The target is a bacterial DUF721 domain-containing protein.

Target sequence: MSFQTLKKTLLTSSLITKHGLRKQIEAAVVVEEAQKTLAKVCDDAVAERVRAHSVRAGILVYVTASSPAASEVRARAGEIVRHLAKVLGTTVVKTIIVRIS

Starting nanobody, numbered sequentially along the chain: QVQLVESGGGLVQTGDSLRLSCAASGRTSSINLMGWFRQAPGKERELVAAITSSGRNTYYADFAKGRFTISRDNAKNMLYLRMSSLKPEDTAVYYCAAARLLISGGGSTFEEYWGQGTQVTVSS

Computed backbone of the complex, before any changes:
């Protein structure tokens, strides 16, 4: 078996685009990384009370019923953005909004 | 730097079920997307199903919905595709793929790794 040299190809991107799933998958990956980032940047208690909800046009939305947890996430928004840029390559999230529900 | 090895393919009859497996090894910690693709003779490779690293989000091509299930076992670095109600049109080489999704300014790219493929043949 030859190594298909790990050429950076767009084959997966092209196939996903063809099926209309690219934006959905991208958003899901970002939201999953955003959820992991809460535990890493804030702590486990915040991560249990706050849910990464959605991302659109660089805006990441967290949702929580806890006003103290919302304040903690807002206070660390810059760290969250920097961590996501490190994990996902470049600045994919520019703004964090925390919605209390 | 990531190796993928598929198994579980073979010859089955219409209506049968089959489970494909994909063993991932190497530097797997940066992988945030895995999936199954297939290619029938004379056709382009097409998405079957995809799953995110947590296992929480799954995506299926229309032909796979209701018949195929993608899953993963992160402890074992395994990806699975359970195929049921198989039809002759499901005959294809099935490929495991893994990707690191990188999102920048105006778009995204995938750093992609592919297995060698496993043949699934469904007789009428």
């Amino acid at each position: 078996m030859s190594f298909q040299t790990l050429k950076k190809t767009l084959l997966t991107s092209s196939l996903i685009t063809k099926h209309g799933l690219r934006k959905q998958i991208e958003a899901a990956v970002v939201v999953e990384e955003a959820q992991k980032t809460l535990a890493k940047v804030c702590d486990d208690a915040v991560a249990e009370r706050v849910r990464a909800h959605s991302v659109r046009a660089g805006i990441l939305v967290y949702v929580t019923a806890s006003s103290p947890a919302a304040s903690e996430v807002r206070a660390r928004a810059g760290e969250i953005v920097r961590h996501l840029a490190k994990v996902l390559g470049t600045t994919v999230v520019k703004t964090i909004i925390v919605r209390i529900s | 730097q990531v190796q993928l090895v598929e198994s579980g393919g073979g010859l089955v009859q219409t209506g049968d079920s089959l489970r494909l497996s994909c063993a991932a090894s190497g530097r797997t910690s940066s992988i945030n997307l895995m999936g199954w693709f297939r290619q029938a003779p004379g056709k382009e490779r097409e998405l079957v199903a995809a799953i995110t690293s947590s296992g929480r989000n799954t995506y299926y091509a229309d032909f796979a919905k209701g018949r195929f299930t993608i899953s993963r076992d992160n402890a074992k670095n395994m990806l699975y595709l359970r195929m049921s109600s198989l039809k002759p049109e499901d005959t294809a080489v099935y490929y495991c793929a893994a990707a690191r999704l990188l999102i920048s300014g105006g778009g995204s790219t995938f750093e992609e790794y592919w297995g060698q493929g496993t043949q699934v043949t469904v007789s009428s």

All structures and outcomes here are computed predictions, and none has been confirmed by experiment.

## Mutant 1: I103F

Binder I103, in CDR3, touches target V92 and forms hydrogen bonds to L88 and T90. With I103F, the modelled complex seems more tightly bound. The phenylalanine keeps the backbone bond to L88 and lies against target E26, V30, L88 and V92, probably covering this largely nonpolar patch more fully. This mutant becomes the parent.

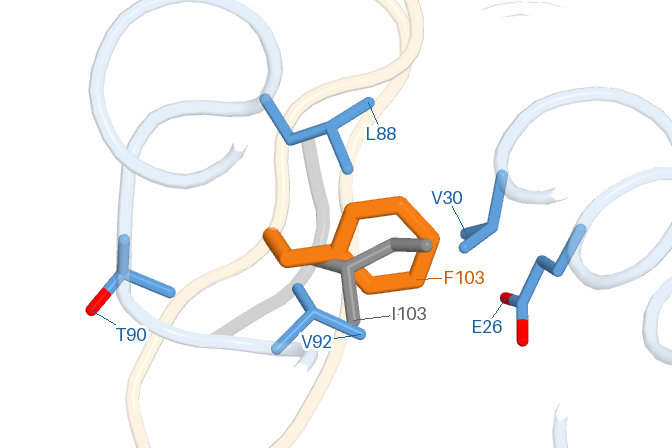
I103F with target E26, V30, L88, T90 and V92, showing the old side chain in gray, the new in orange and the target in blue. Each close-up shows one of several predicted models, with close polar atoms joined by dashes; only those that persist from model to model count as bonds in the text.

## Mutant 2: S54R

Binder S54, in CDR2, hydrogen-bonds to target E32 through both backbone and side chain. Predicted binding with S54R worsens. Arginine reaches target Q35 and K36 but keeps only the backbone bond, and binder S53 and N57 lose hydrogen bonds too. A long cation probably disrupts this compact polar network.

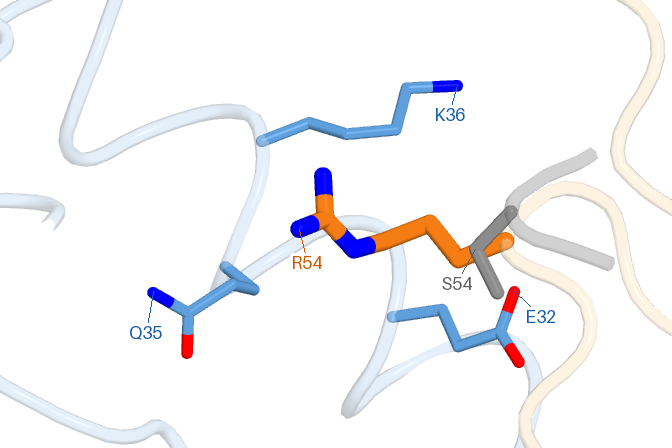
S54R with target E32, Q35 and K36.

## Mutant 3: F103I/T109G

This mutant restores isoleucine at the binder's V30/L88 contact and trims CDR3 residue T109, which grazes target R22. For binding to the target, F103I/T109G is predicted to be detrimental. I103 misses target E26 and V30, and G109 makes no lasting contact. The reversion could explain the loss, consistent with mutant 1, though glycine may contribute.

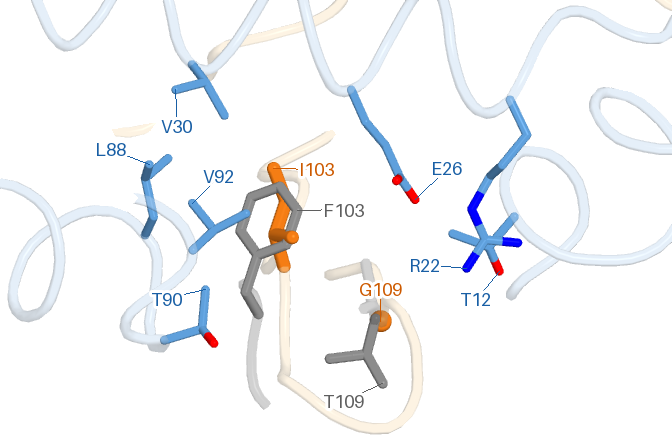
F103I/T109G with target R22, E26, V30, L88 and V92.

## Mutant 4: F103H

Binder F103 spans target E26, V30, L88 and V92. For F103H, computed binding is lower. The nanobody repositions, and histidine retains only V92. A smaller, more polar ring seems a poor match for this patch.

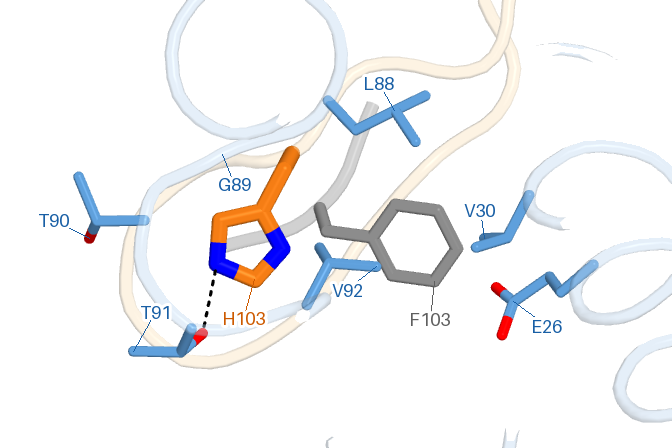
F103H with target E26, V30, L88 and V92.

## Mutant 5: S54N/F103R/F110Q

The replaced binder residues contact target E32 (S54), the nonpolar patch (F103) and R22 (F110, in CDR3). With S54N/F103R/F110Q, the predicted complex seems more loosely bound. The nanobody sits differently: N54 loses the side-chain bond to E32, R103 merely skims target V87 to G89, and Q110 brushes T12. Losing both aromatic rings is a plausible cause, but no substitution is isolated.

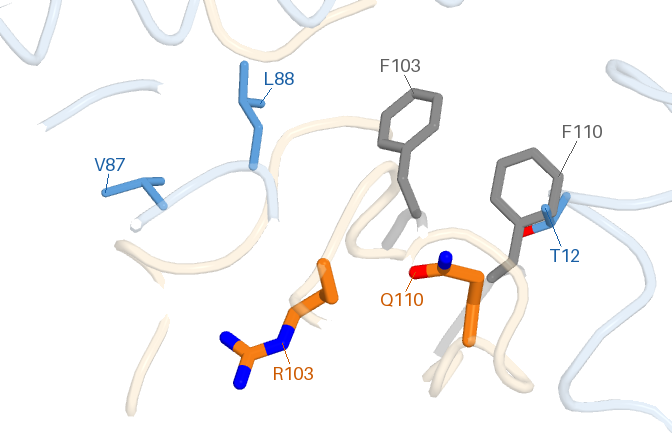
F103R and F110Q with target T12, V87 and L88, the old binder overlaid on the new pose.

## Mutant 6: N32V/T109W

Binder N32, in CDR1, rests on target V29, while T109 lies at the edge of R22. Modelled binding with N32V/T109W worsens. Valine adds target I25, but tryptophan gains nothing, and the nanobody moves, breaking the bonds from T52 to target E32 and from S53 to target K36. These losses may outweigh the added nonpolar contact.

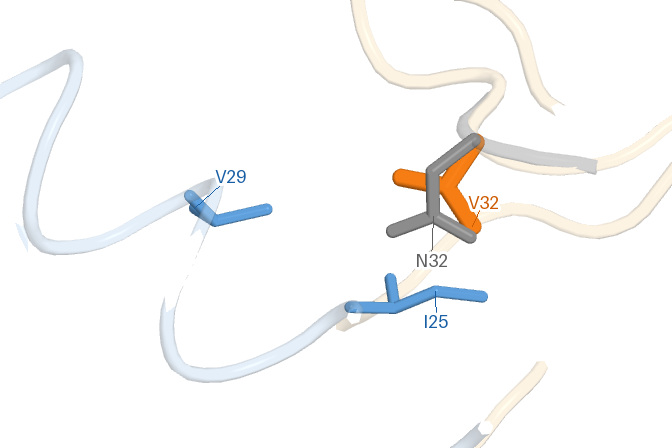
N32V with target I25 and V29, the old binder overlaid on the new pose.

## Mutant 7: T52Y

Binder T52, in CDR2, sits against target E32 and hydrogen-bonds to it. For binding to the target, T52Y is predicted to be strongly detrimental. No reliable binding arrangement emerges, so contacts cannot explain the result. Tyrosine may simply be too large here.

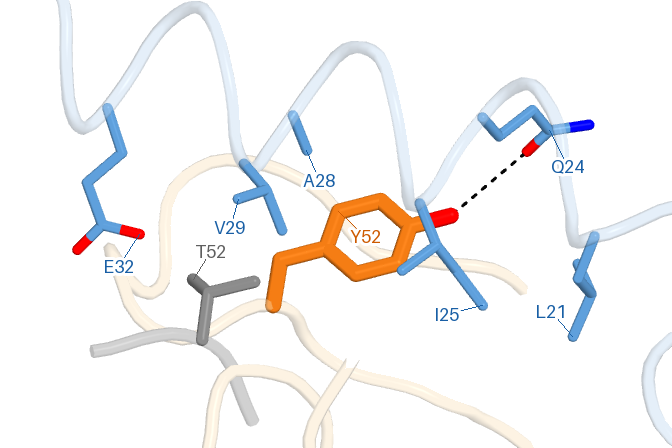
T52Y with target I25, A28, V29 and E32.

## Mutant 8: S104G/F110Y

In CDR3, binder S104 lightly touches target T90, and F110 leans on R22. For S104G/F110Y, predicted binding is about steady. Glycine stays near T90, while tyrosine trades the R22 contact for a hydrogen bond to target E26, perhaps an even exchange. Neither substitution is kept.

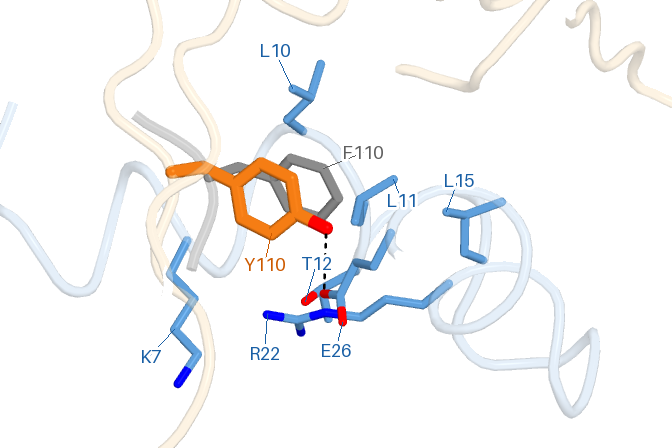
F110Y with target T12, L15, R22 and E26.

## Mutant 9: L102R/G105S

Binder L102, in CDR3, skims target V87, L88 and G89, and G105 has no stable partner. With L102R/G105S, the modelled complex seems more tightly bound. R102 hydrogen-bonds to the backbone of V87 at the end of a helix, where exposed carbonyls generally welcome a positive donor. S105 makes no lasting contact, and binder R56 approaches the like-charged target R51. The new bond is a plausible explanation, though neither substitution is tested alone. Both enter the parent.

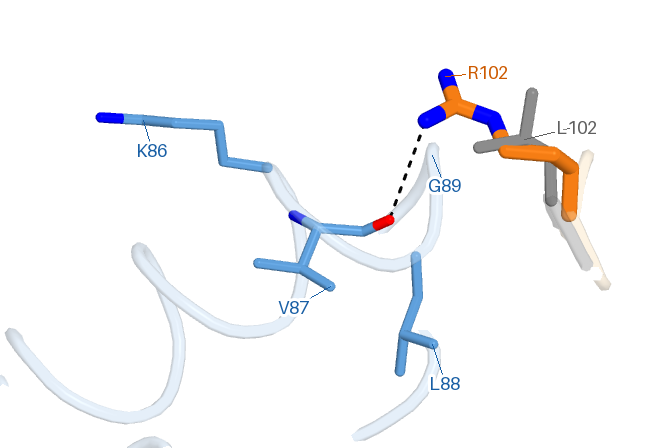
L102R with target K86, V87, L88 and G89.

## Mutant 10: F103K/S108P/E112V

In CDR3, binder F103 covers the nonpolar patch, S108 hydrogen-bonds to target R22 and E26, and E112 grazes K7, L10 and S13. Predicted binding with F103K/S108P/E112V worsens sharply. The complex has no dependable placement, leaving the cause uncertain. Lysine brings charge to a nonpolar site and proline removes hydrogen-bond donors, either of which could matter.

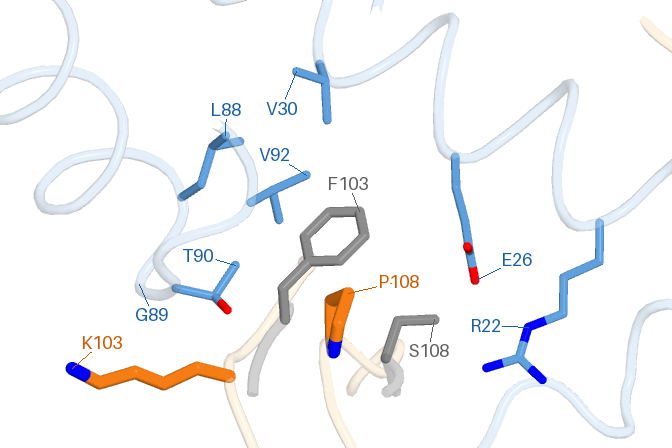
F103K and S108P with target R22, E26, V30, L88 and V92.

## Mutant 11: E112D

Binder E112 makes only glancing contact with target K7, L10 and S13. For binding to the target, E112D is predicted to be beneficial. Aspartate settles against target T12 and hydrogen-bonds to its backbone and side chain. With the charge unchanged, the shorter reach probably positions the carboxylate better. D112 joins the parent.

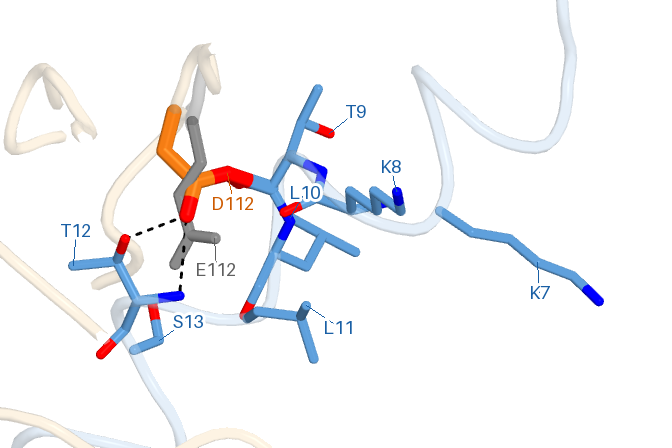
E112D with target K7, L10, T12 and S13.

## Mutant 12: A99V/T109I/D112Q

In CDR3, binder A99 brushes target T12, T109 brushes S13 and R22, and D112 bonds to T12. For A99V/T109I/D112Q, computed binding is much lower. Q112 only grazes target K8, V99 has no stable contact, I109 stays peripheral, and binder W114 leaves target L11. Losing the T12 bonds fits the preceding result, but the other substitutions may share responsibility.

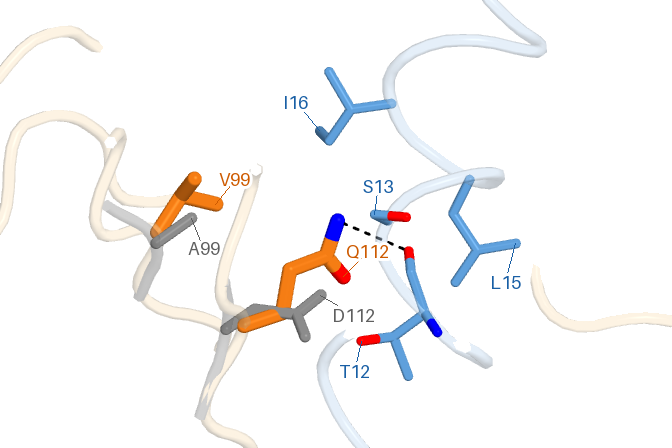
D112Q and A99V with target T12, S13, L15 and I16, the old binder overlaid on the new pose.

## Mutant 13: F110W

In the current parent, binder F110 contacts target T12, I16 and I25, and its backbone bonds to S13. With F110W, the predicted complex seems about as tightly bound. Tryptophan spreads onto target S13 and E26, hydrogen-bonds to E26, and exchanges the S13 backbone bond for one with L10. The contacts do not explain why this broader footprint brings no clear gain. The parent is unchanged.

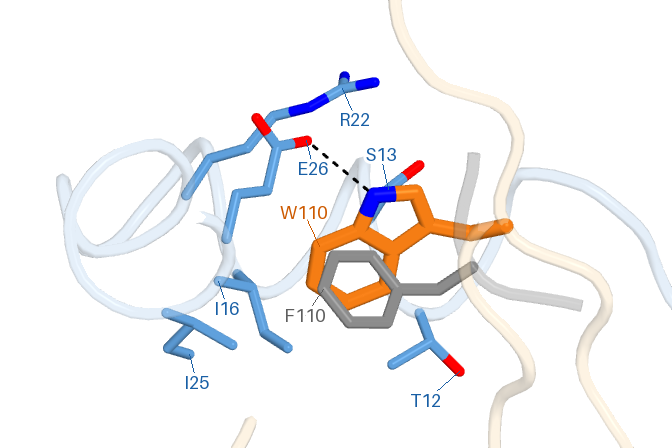
F110W with target T12, S13, I16, I25 and E26.

## Mutant 14: S53G/L101I/F110W

Binder S53, in CDR2, hydrogen-bonds to target E32 and K36. In CDR3, L101 rests on target E26 and V29, and F110 on T12, I16 and I25. Modelled binding with S53G/L101I/F110W improves. G53 and I101 touch the target only lightly, while W110 again bonds to E26. Binder R45 and W114 gain contact with target L15 and T12, respectively, and the S104 backbone bonds to target T91. Since F110W alone is neutral, the gain probably requires one or both companions, which may let the interface settle differently. All three are carried forward.

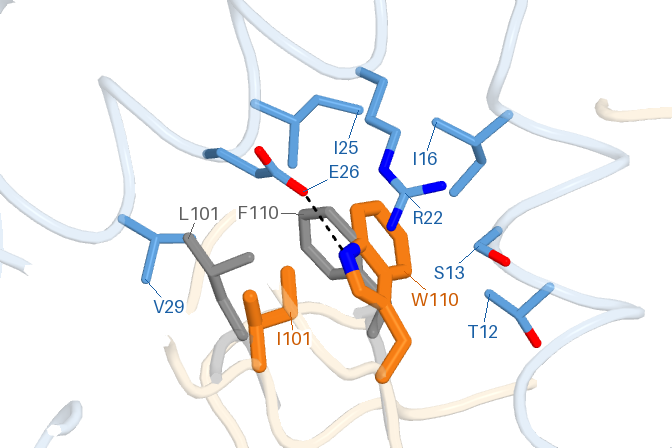
F110W and L101I with target T12, I16, I25, E26 and V29.

## Mutant 15: T52N

Binder T52 still nestles against target E32 and bonds to it. For binding to the target, T52N is predicted to be highly detrimental. Asparagine keeps a hydrogen bond but loses the close fit, while binder N57 releases target A28 and E32, and R102 loses its V87 bond. Together with T52Y, this suggests that threonine's compact, branched shape matters as well as its polarity.

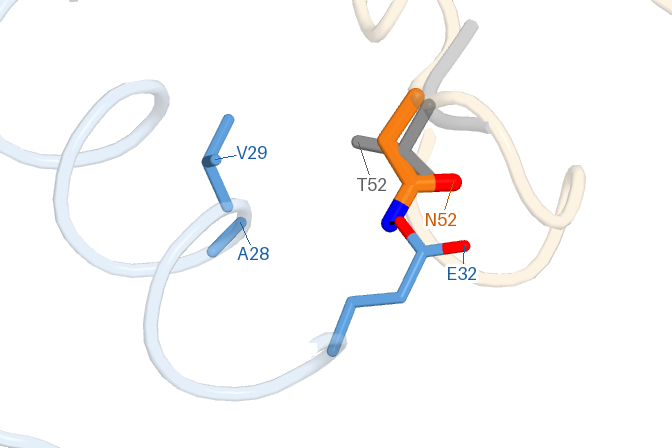
T52N with target A28, V29 and E32.

## Mutant 16: W110R

Binder W110 covers target T12, S13, I16, I25 and E26. For W110R, predicted binding is far lower. Arginine touches target L11 and lies near the positive R22, the nanobody shifts, and D112 loses its T12 bonds. A new salt bridge from binder D62 to target K18 does not compensate. Charge repulsion and lost aromatic surface are likely causes.

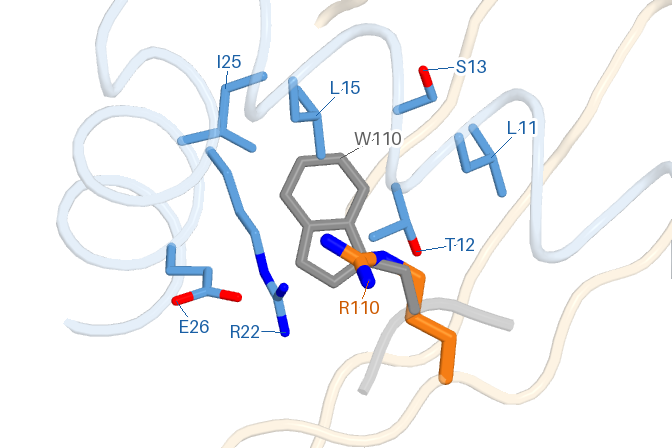
W110R with target L11, T12, R22, I25 and E26.

## Mutant 17: N32Y

Binder N32 lies against target V29. With N32Y, the modelled complex seems much more loosely bound. Tyrosine still touches V29, but binder R102 loses target V87 and L88, and R45 loses target L15. The ring may disturb the seating of nearby CDR3, although the local contacts offer no direct explanation.

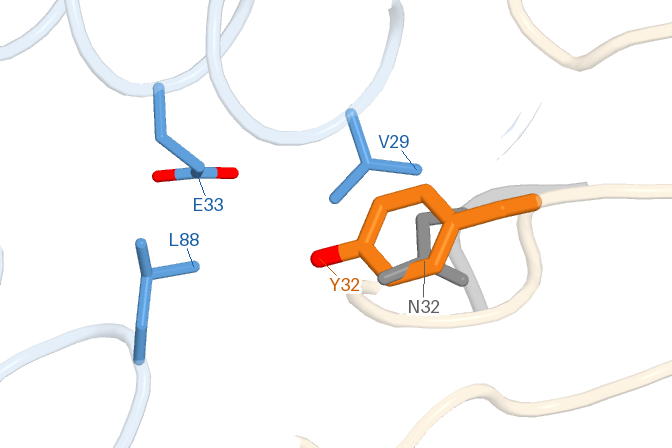
N32Y with target V29, E33 and L88.

## Mutant 18: I101F

Binder I101 lightly contacts target I25, E26, V29 and L88. Predicted binding with I101F worsens markedly. Phenylalanine presses on E26 and V29, but binder W110 loses its bond to E26 and W114 leaves target T12. The larger side chain probably crowds a surface that W110 also uses.

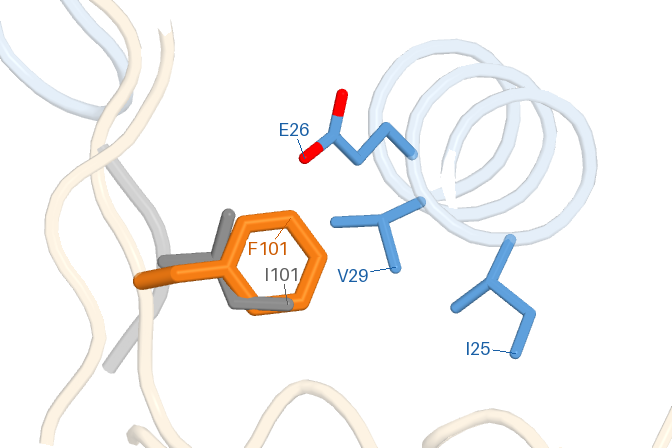
I101F with target I25, E26 and V29.

## The final design and the target's preferences

The best design is mutant 14, which carries S53G/L101I/L102R/F103F's parent substitution I103F together with G105S, F110W and E112D. Its interface is confidently modelled, and its predicted binding is far better than that of the starting nanobody.

Final sequence: QVQLVESGGGLVQTGDSLRLSCAASGRTSSINLMGWFRQAPGKERELVAAITGSGRNTYYADFAKGRFTISRDNAKNMLYLRMSSLKPEDTAVYYCAAARIRFSSGGSTWEDYWGQGTQVTVSS

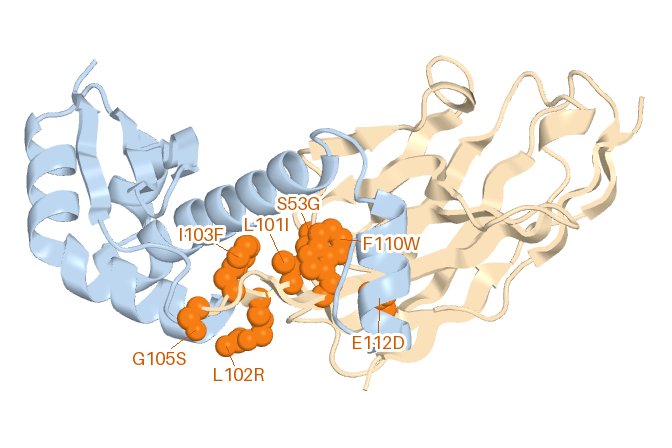
The final complex, with the target pale blue, the binder pale orange and side chains that differ from the start as orange spheres.

The predictions favor nonpolar coverage of the target's helices, secured by short polar side chains. Binder position 103 prefers phenylalanine against target V30, L88 and V92. Position 110 accommodates an aromatic ring, finally tryptophan, across target T12, I16, I25 and E26, while framework residues F37, R45, L47 and W114 cover the stretch from target L11 to I16. Binder T52, S54 and N57 hold target E32, S108 bonds to R22 and E26, and aspartate at 112 fits T12. Arginine at 102 appears suited to the target V87 backbone, although its contribution is not isolated.

The predictions disfavor bulky rings at binder positions 32, 52 and 101, asparagine at 52, arginine at 54 or 110, and polar or charged replacements for F103. Throughout, a new local contact seems worth little if it costs the hydrogen bonds that neighboring residues already make.